# A nanobody at the surface of a fish galectin

The starting design was a 113-residue nanobody (VHH), modelled against the strands and neighbouring loops of a galectin from Sinocyclocheilus rhinocerous.

Target sequence: MVCKSFTQSVPFNTPIQGGLQDGMSITVCGRVWPNADALEVNLQYGSDVILHFNPRYEGGSGFVVHNTNQKGVWGEEEREYKTPVPRGQAFALQILVTQESYKVTDTYKHRMPFSWVDHIYVFGKVELNLVAFQYLAVRNIY

Starting nanobody: QVQLQESGGGLVQPGGSLRLSCAASGTTFRILHAGWYRQAPGKERELVASISAGGTKYYAESVEGRFTISRDNVKNTLYLQMNSLKPEDTAMYYCRDFITQSWGQGTQVTVSS

The two are predicted to dock like this:
């Protein structure tokens, strides 16, 4: 997918009608500023955070924290010590929804139903160019 | 419907400080993704500071180093600590909840000698 040069305002919040489905992907394109401390891409159910995708750049090349917030309580963090969204660089992030998990660089097993997702949120020192939702048909992806 | 109410505005001399508060009413609403905007007369409302669910903070360049946003999850209250105030900080200040896209009614901050 080629990301356009249009810039969206950050913080970015947009509704997702009908929730997510098995086989959907979410594409986020942008550029992380060189001085960013963190970035967040959150899939929301009201005030709950169903998927927290949280690259952190403090003191290094970056790592990603995944978590879920239910009724104000964070669960156990799942960390990956590499990031698909490097500081200071353009990126095209894909989040694939499967029956068992979200797939980004690694997997994140569902802790809440993906069909409940009602918004996507993007936050941080980031130029945001695209947020798109795709149903991945086999022919269209290959 | 979420009701947001700002407080803590007022008149202050240049170099002074104020602390703004934003409290939510409603039995189930939590301030999670939220921010402070300001609007000077004749200008568009601009984002001043924001805080995410994960605690990531953003500041407009004009206020970075002088303003601090924070959230008290126990009190369900958003704060803006404003230090080293300048006349150009004079504006109506609004809190906004990013989930519901709700606005408060605003609190006036006036910085004049």
């Amino acid at each position: 997918m080629v990301c356009k040069s249009f810039t969206q305002s950050v913080p970015f919040n947009t509704p997702i009608q009908g929730g997510l489905q098995d086989g959907m992907s979410i594409t986020v394109c942008g550029r992380v500023w060189p001085n960013a401390d963190a970035l967040e891409v959150n899939l929301q159910y009201g005030s709950d955070v169903i998927l927290h995708f949280n690259p952190r750049y403090e003191g290094g090349s970056g790592f990603v924290v995944h978590n879920t917030n239910q009724k104000g309580v964070w669960g156990e963090e799942e960390r990956e010590y590499k990031t698909p969204v490097p500081r200071g660089q353009a990126f095209a992030l894909q989040i694939l929804v499967t029956q068992e998990s979200y797939k980004v660089t690694d997997t994140y097993k569902h802790r809440m139903p993906f069909s409940w997702v009602d918004h996507i949120y993007v936050f941080g020192k980031v130029e945001l160019n695209l947020v798109a939702f795709q149903y991945l048909a086999v022919r269209n992806i290959y | 419907q979420v009701q947001l109410q700002e407080s803590g505005g007022g008149l202050v001399q240049p170099g002074g400080s104020l602390r703004l508060s934003c409290a939510a009413s409603g039995t189930t609403f939590r301030i999670l993704h939220a921010g402070w905007y300001r609007q000077a007369p004749g200008k568009e409302r601009e984002l001043v500071a924001s805080i995410s669910a994960g605690g990531t903070k953003y500041y407009a360049e004009s206020v970075e180093g002088r303003f601090t946003i924070s959230r008290d999850n126990v009190k369900n209250t958003l704060y803006l600590q404003m230090n080293s105030l300048k006349p150009e900080d004079t504006a109506m200040y609004y809190c906004r909840d990013f989930i519901t896209q709700s606005w408060g009614q605003g609190t006036q901050v006036t910085v004049s000698s």

All structures and binding outcomes here were predicted by computer, not measured. Residues are numbered sequentially along each chain, without an antibody numbering scheme.

All three binding loops took part. In CDR1, R30 lay against target G72, L32 against target S47, and H33 against target Q44 and Y121. In CDR2, S52, T56 and the backbone of G54 hydrogen-bonded to target E40. In CDR3, F98 rested on target P11 and made backbone hydrogen bonds with target N13 and Y121, while I99 touched target G46 and Y121.

Each mutant was compared with the reference, meaning the best design up to that point, initially the starting nanobody.

## CDR3 and CDR1 around target Y121

The replacement I99P changed the CDR3 isoleucine that lay on target G46 and Y121. Predicted binding was greatly reduced, and the nanobody could not be placed with confidence. Proline restricts the backbone and lacks an amide hydrogen, so it may have distorted a loop that bonded to the target through its main chain.

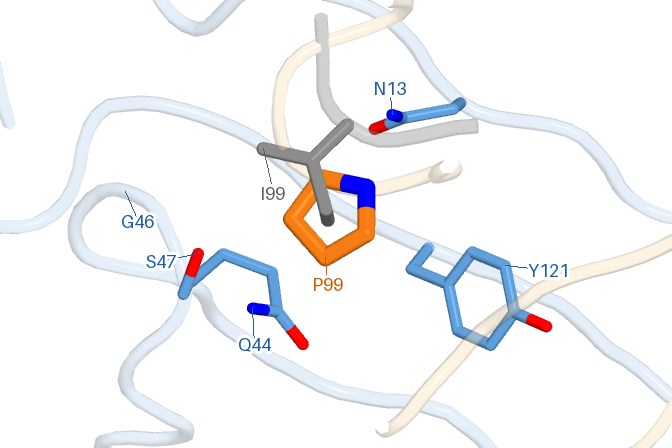
I99P, with the old side chain in gray, the new one in orange, and target N13, Q44, G46, S47 and Y121 in blue. The close-ups each come from a single predicted structure, whose polar contacts are dashed; the text counts only contacts that most of the models share.

In CDR1, H33R replaced a histidine that hydrogen-bonded to target Q44 and leaned on target Y121. This mutant scored far below the reference. No reliable complex emerged, perhaps because a long, charged side chain fitted poorly beside the aromatic ring.

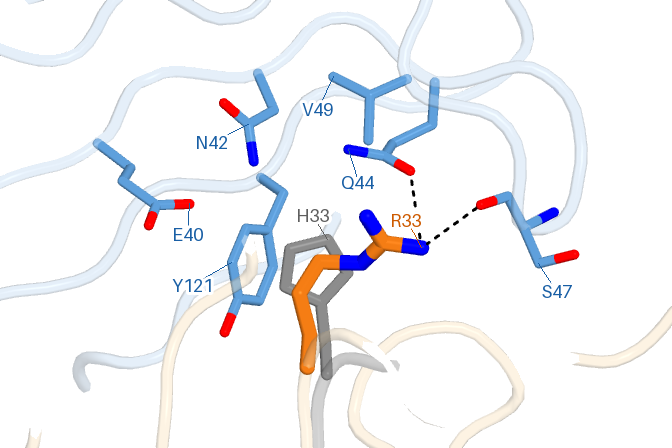
H33R among target residues including Q44 and Y121.

## CDR2 at target E40

Binder S52, which hydrogen-bonded to target E40 and touched target F123, became asparagine in S52N. The replacement was predicted to weaken binding sharply and left the binding mode uncertain. Asparagine can also donate hydrogen bonds, so its extra size was a plausible problem.

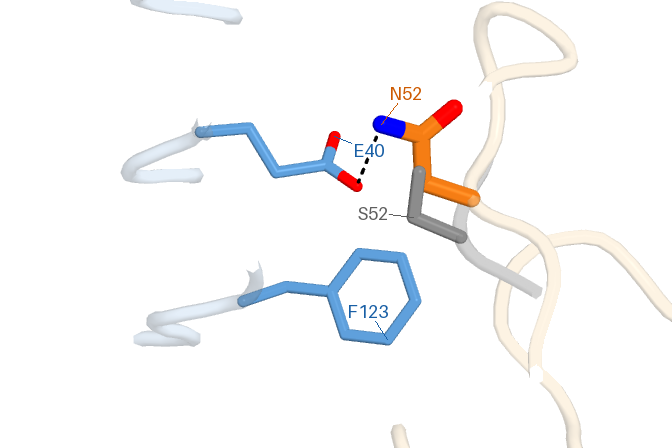
S52N beside target E40 and F123.

G54T added a side chain to the glycine whose backbone bonded to target E40. Predicted binding fell steeply, with no dependable placement. A branched residue may have crowded the target or disfavored a turn that glycine adopts easily.

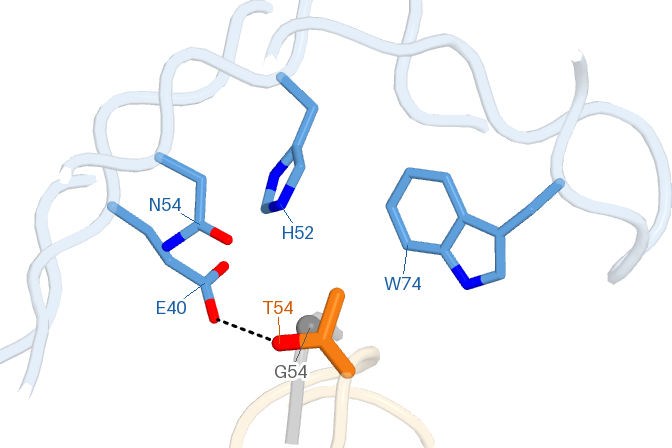
G54T with target E40, H52, N54 and W74.

## The target loop around S47

I99R put arginine in place of the CDR3 isoleucine on target G46 and Y121. Predicted binding was essentially unchanged, and the replacement was not kept. Arginine preserved both contacts, reached target S47 and made a backbone hydrogen bond with target Y121. Its hydrocarbon stem probably stood in for isoleucine, but the added contacts brought no evident gain.

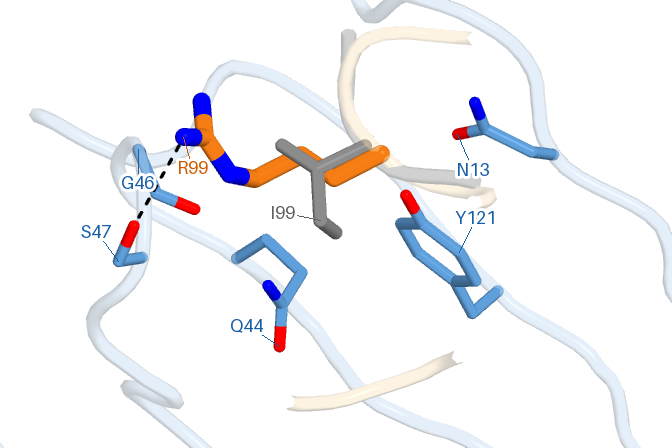
I99R near target G46, S47 and Y121.

The CDR1 leucine resting on target S47 was exchanged for lysine in L32K. The mutant scored far below the reference and had no trustworthy pose. Leucine's modest contact does not explain so large an effect.

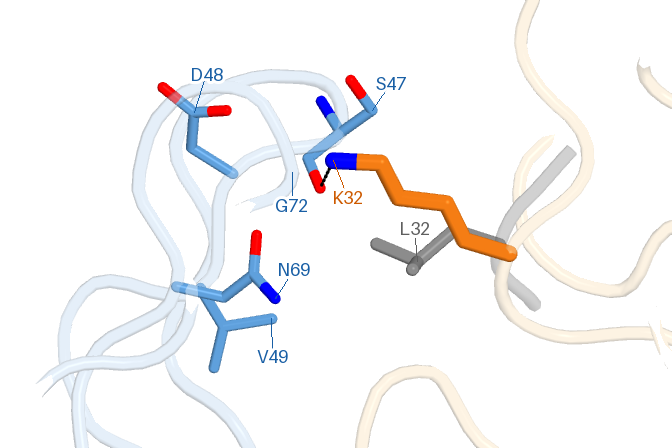
L32K with target S47, D48, V49, N69 and G72.

## The CDR2 turn

S52D placed aspartate where binder serine had met target E40 and F123. Predicted binding was strongly reduced. The complex was too uncertain to interpret, but exchanging a hydrogen-bond donor for a negative charge beside glutamate would be expected to cause repulsion.

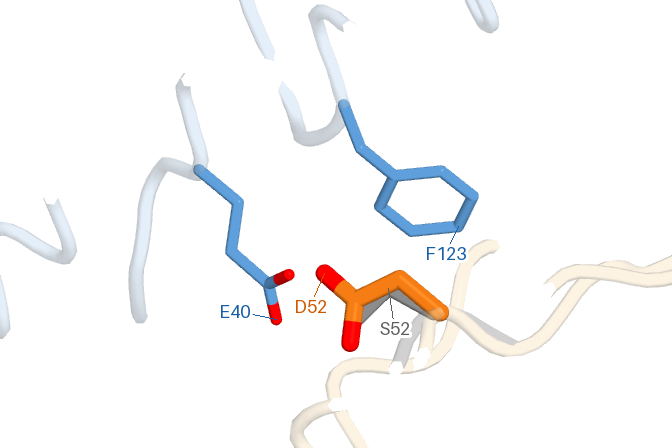
S52D laid onto the reference pose, beside target E40 and F123.

Binder A53 only grazed target E40, N42, V49 and W74 before the replacement A53P. This change was predicted to weaken binding severely, and no convincing arrangement was found. With so little contact to lose, a change in the turn's shape was a likely cause.

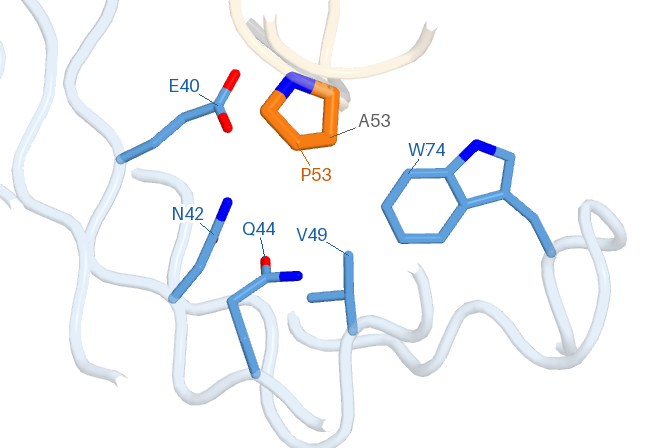
A53P near target E40, N42, V49 and W74.

G54V introduced valine at the glycine that bonded through its backbone to target E40. It scored below the reference, without a reliable pose. Threonine and valine differ in polarity but share a branched shape, suggesting that space or backbone geometry mattered here.

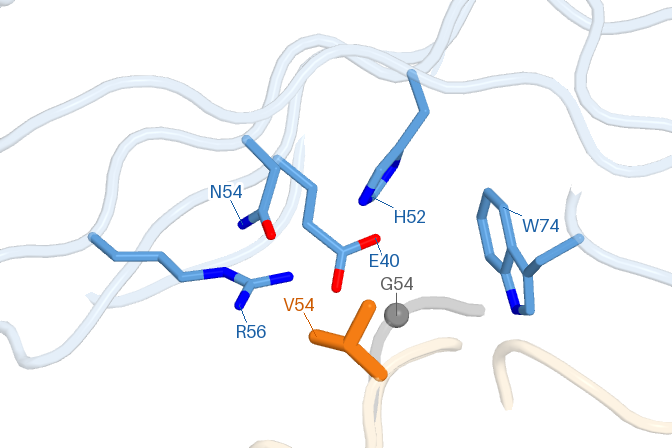
G54V with target E40, H52, N54, R56 and W74.

The neighbouring binder glycine, in only faint contact with target E40, became leucine in G55L. Predicted binding was reduced, and the nanobody's position was uncertain. This glycine may have served the loop's conformation more than the contact surface.

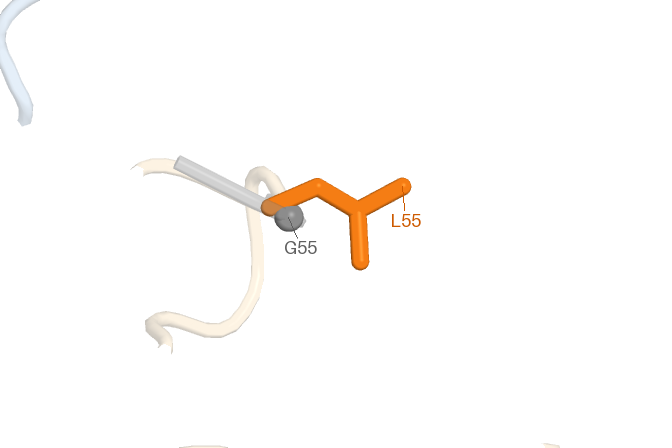
G55L, with no target residue near enough to be drawn.

A53S added a hydroxyl to the alanine that brushed target E40, N42, V49 and W74. The replacement was predicted to weaken binding and gave no well-defined complex. The hydroxyl may have lacked room or a bonding partner, though the contacts did not settle this.

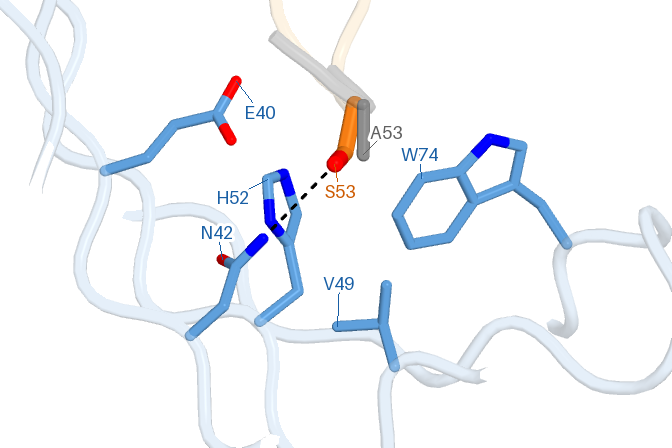
A53S among target E40, N42, V49, H52 and W74.

With S52K, lysine replaced the serine that bonded to target E40 next to target F123. Predicted binding dropped greatly, and no pose could be trusted. Neutral, acidic and basic replacements had all fared badly, which pointed to a space suited to a small residue, whatever the attraction between lysine and glutamate.

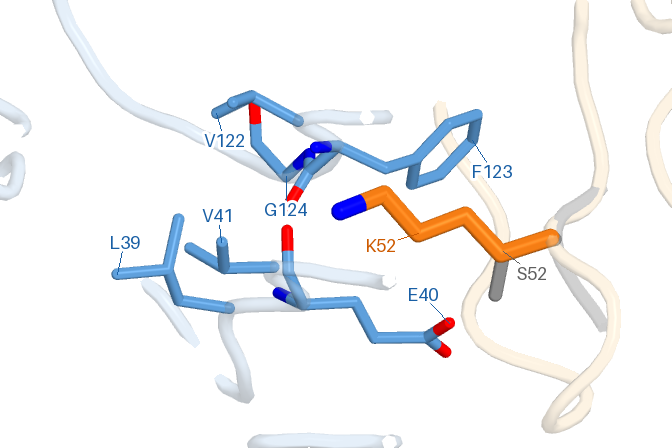
S52K laid onto the reference pose, with target residues including E40, V122 and F123.

## The surface around target F123

T56Y exchanged the CDR2 threonine that touched and hydrogen-bonded to target E40 for tyrosine. Predicted binding was improved, and this mutant became the reference. The tyrosine lay against target A38, E40 and F123 and hydrogen-bonded to target R56. Its broad ring and longer reach apparently outweighed the loss of the threonine's bond, of binder L32's contact with target S47, and of binder F98's backbone bond to target Y121.

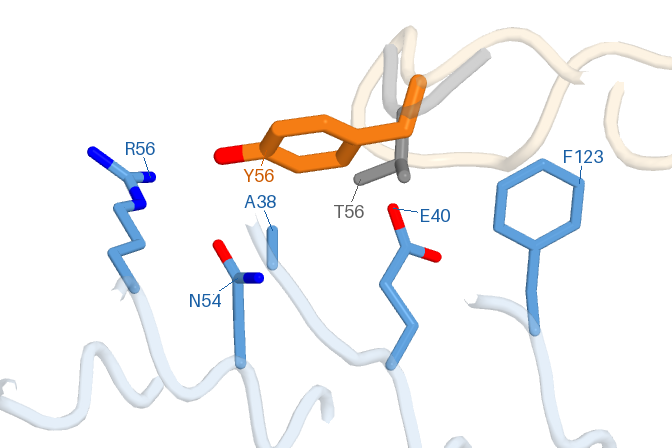
T56Y with target A38, E40, N54, R56 and F123.

On that background, Y58L replaced a CDR2 tyrosine lying against target F123. The mutant scored far above the reference and took its place. Leucine kept the contact with target F123 and also met target G124 and K125. A smaller, nonpolar side chain may have settled more closely where the strand gave way to a loop.

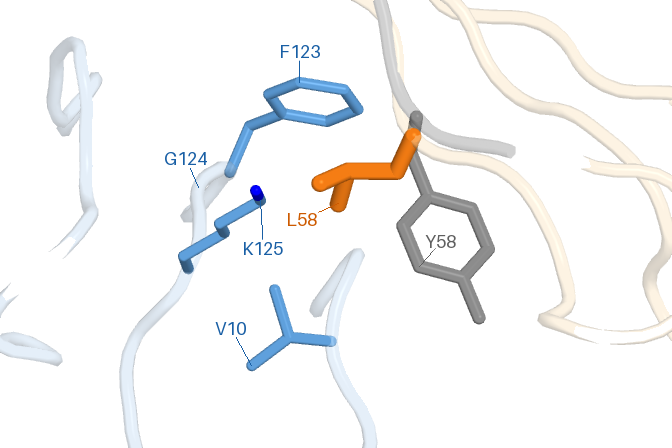
Y58L beside target V10, F123, G124 and K125.

H33L, added to T56Y and Y58L, changed the CDR1 histidine that bonded to target Q44 and touched target Y121. It was predicted to strengthen binding and was kept. Leucine gave up target Q44 and nestled against target P11, Y121 and F123. Taken with H33R, this suggested a site suited to a compact hydrophobic residue.

Contacts also shifted elsewhere. Binder L32 regained target S47, binder S50 met target F123, and binder A53 made a backbone hydrogen bond with target Y121. Binder R30, F98 and I99 lost their packing against target G72, Y121 and G46, respectively.

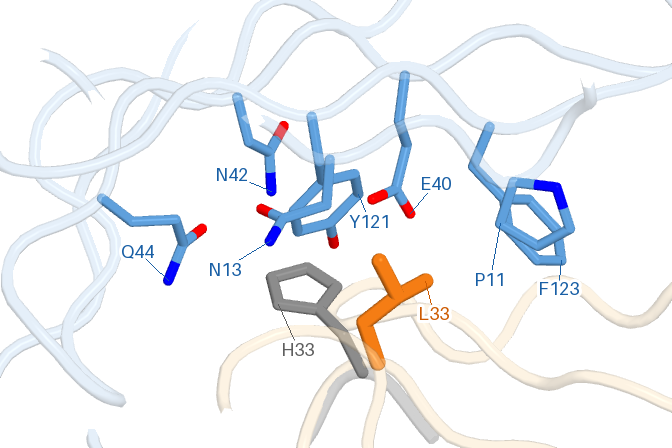
H33L among target residues including P11, Q44, Y121 and F123.

## The interface as a whole

The best design carried H33L, T56Y and Y58L. It scored far above the starting nanobody, and its interface was predicted with confidence.

Final sequence: QVQLQESGGGLVQPGGSLRLSCAASGTTFRILLAGWYRQAPGKERELVASISAGGYKLYAESVEGRFTISRDNVKNTLYLQMNSLKPEDTAMYYCRDFITQSWGQGTQVTVSS

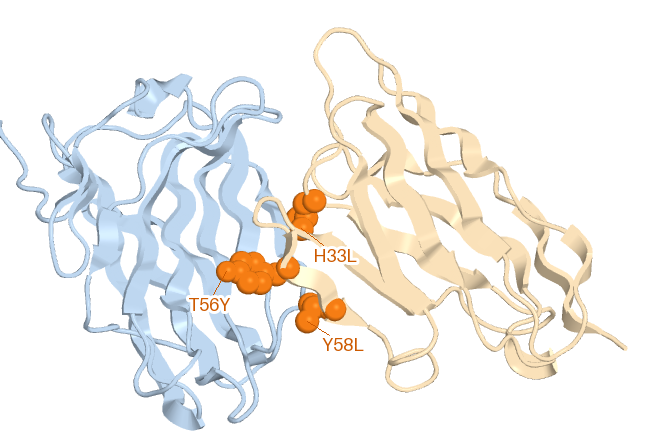
The final complex, with the target in pale blue, the binder in pale orange, and side chains that differ from the start as orange spheres.

In this model, binder R30 formed a salt bridge with target D48, hydrogen-bonded to target S47 and touched target K71. Binder Y56 hydrogen-bonded to both N54 and R56 of the target. Binder F98 still rested on target P11, with a backbone bond to target N13.

The predictions favored covering target P11, Y121 and F123 with nonpolar side chains, using leucine at binder positions 33 and 58. At position 56 they favored tyrosine, which offered both a ring and a hydroxyl. Around target E40, they favored keeping the binder's small S52, A53, G54 and G55. Binder position 99 accepted isoleucine or arginine. The replacements to avoid, by these predictions, were larger residues at 52 to 55, proline at 99, lysine at 32 and arginine at 33.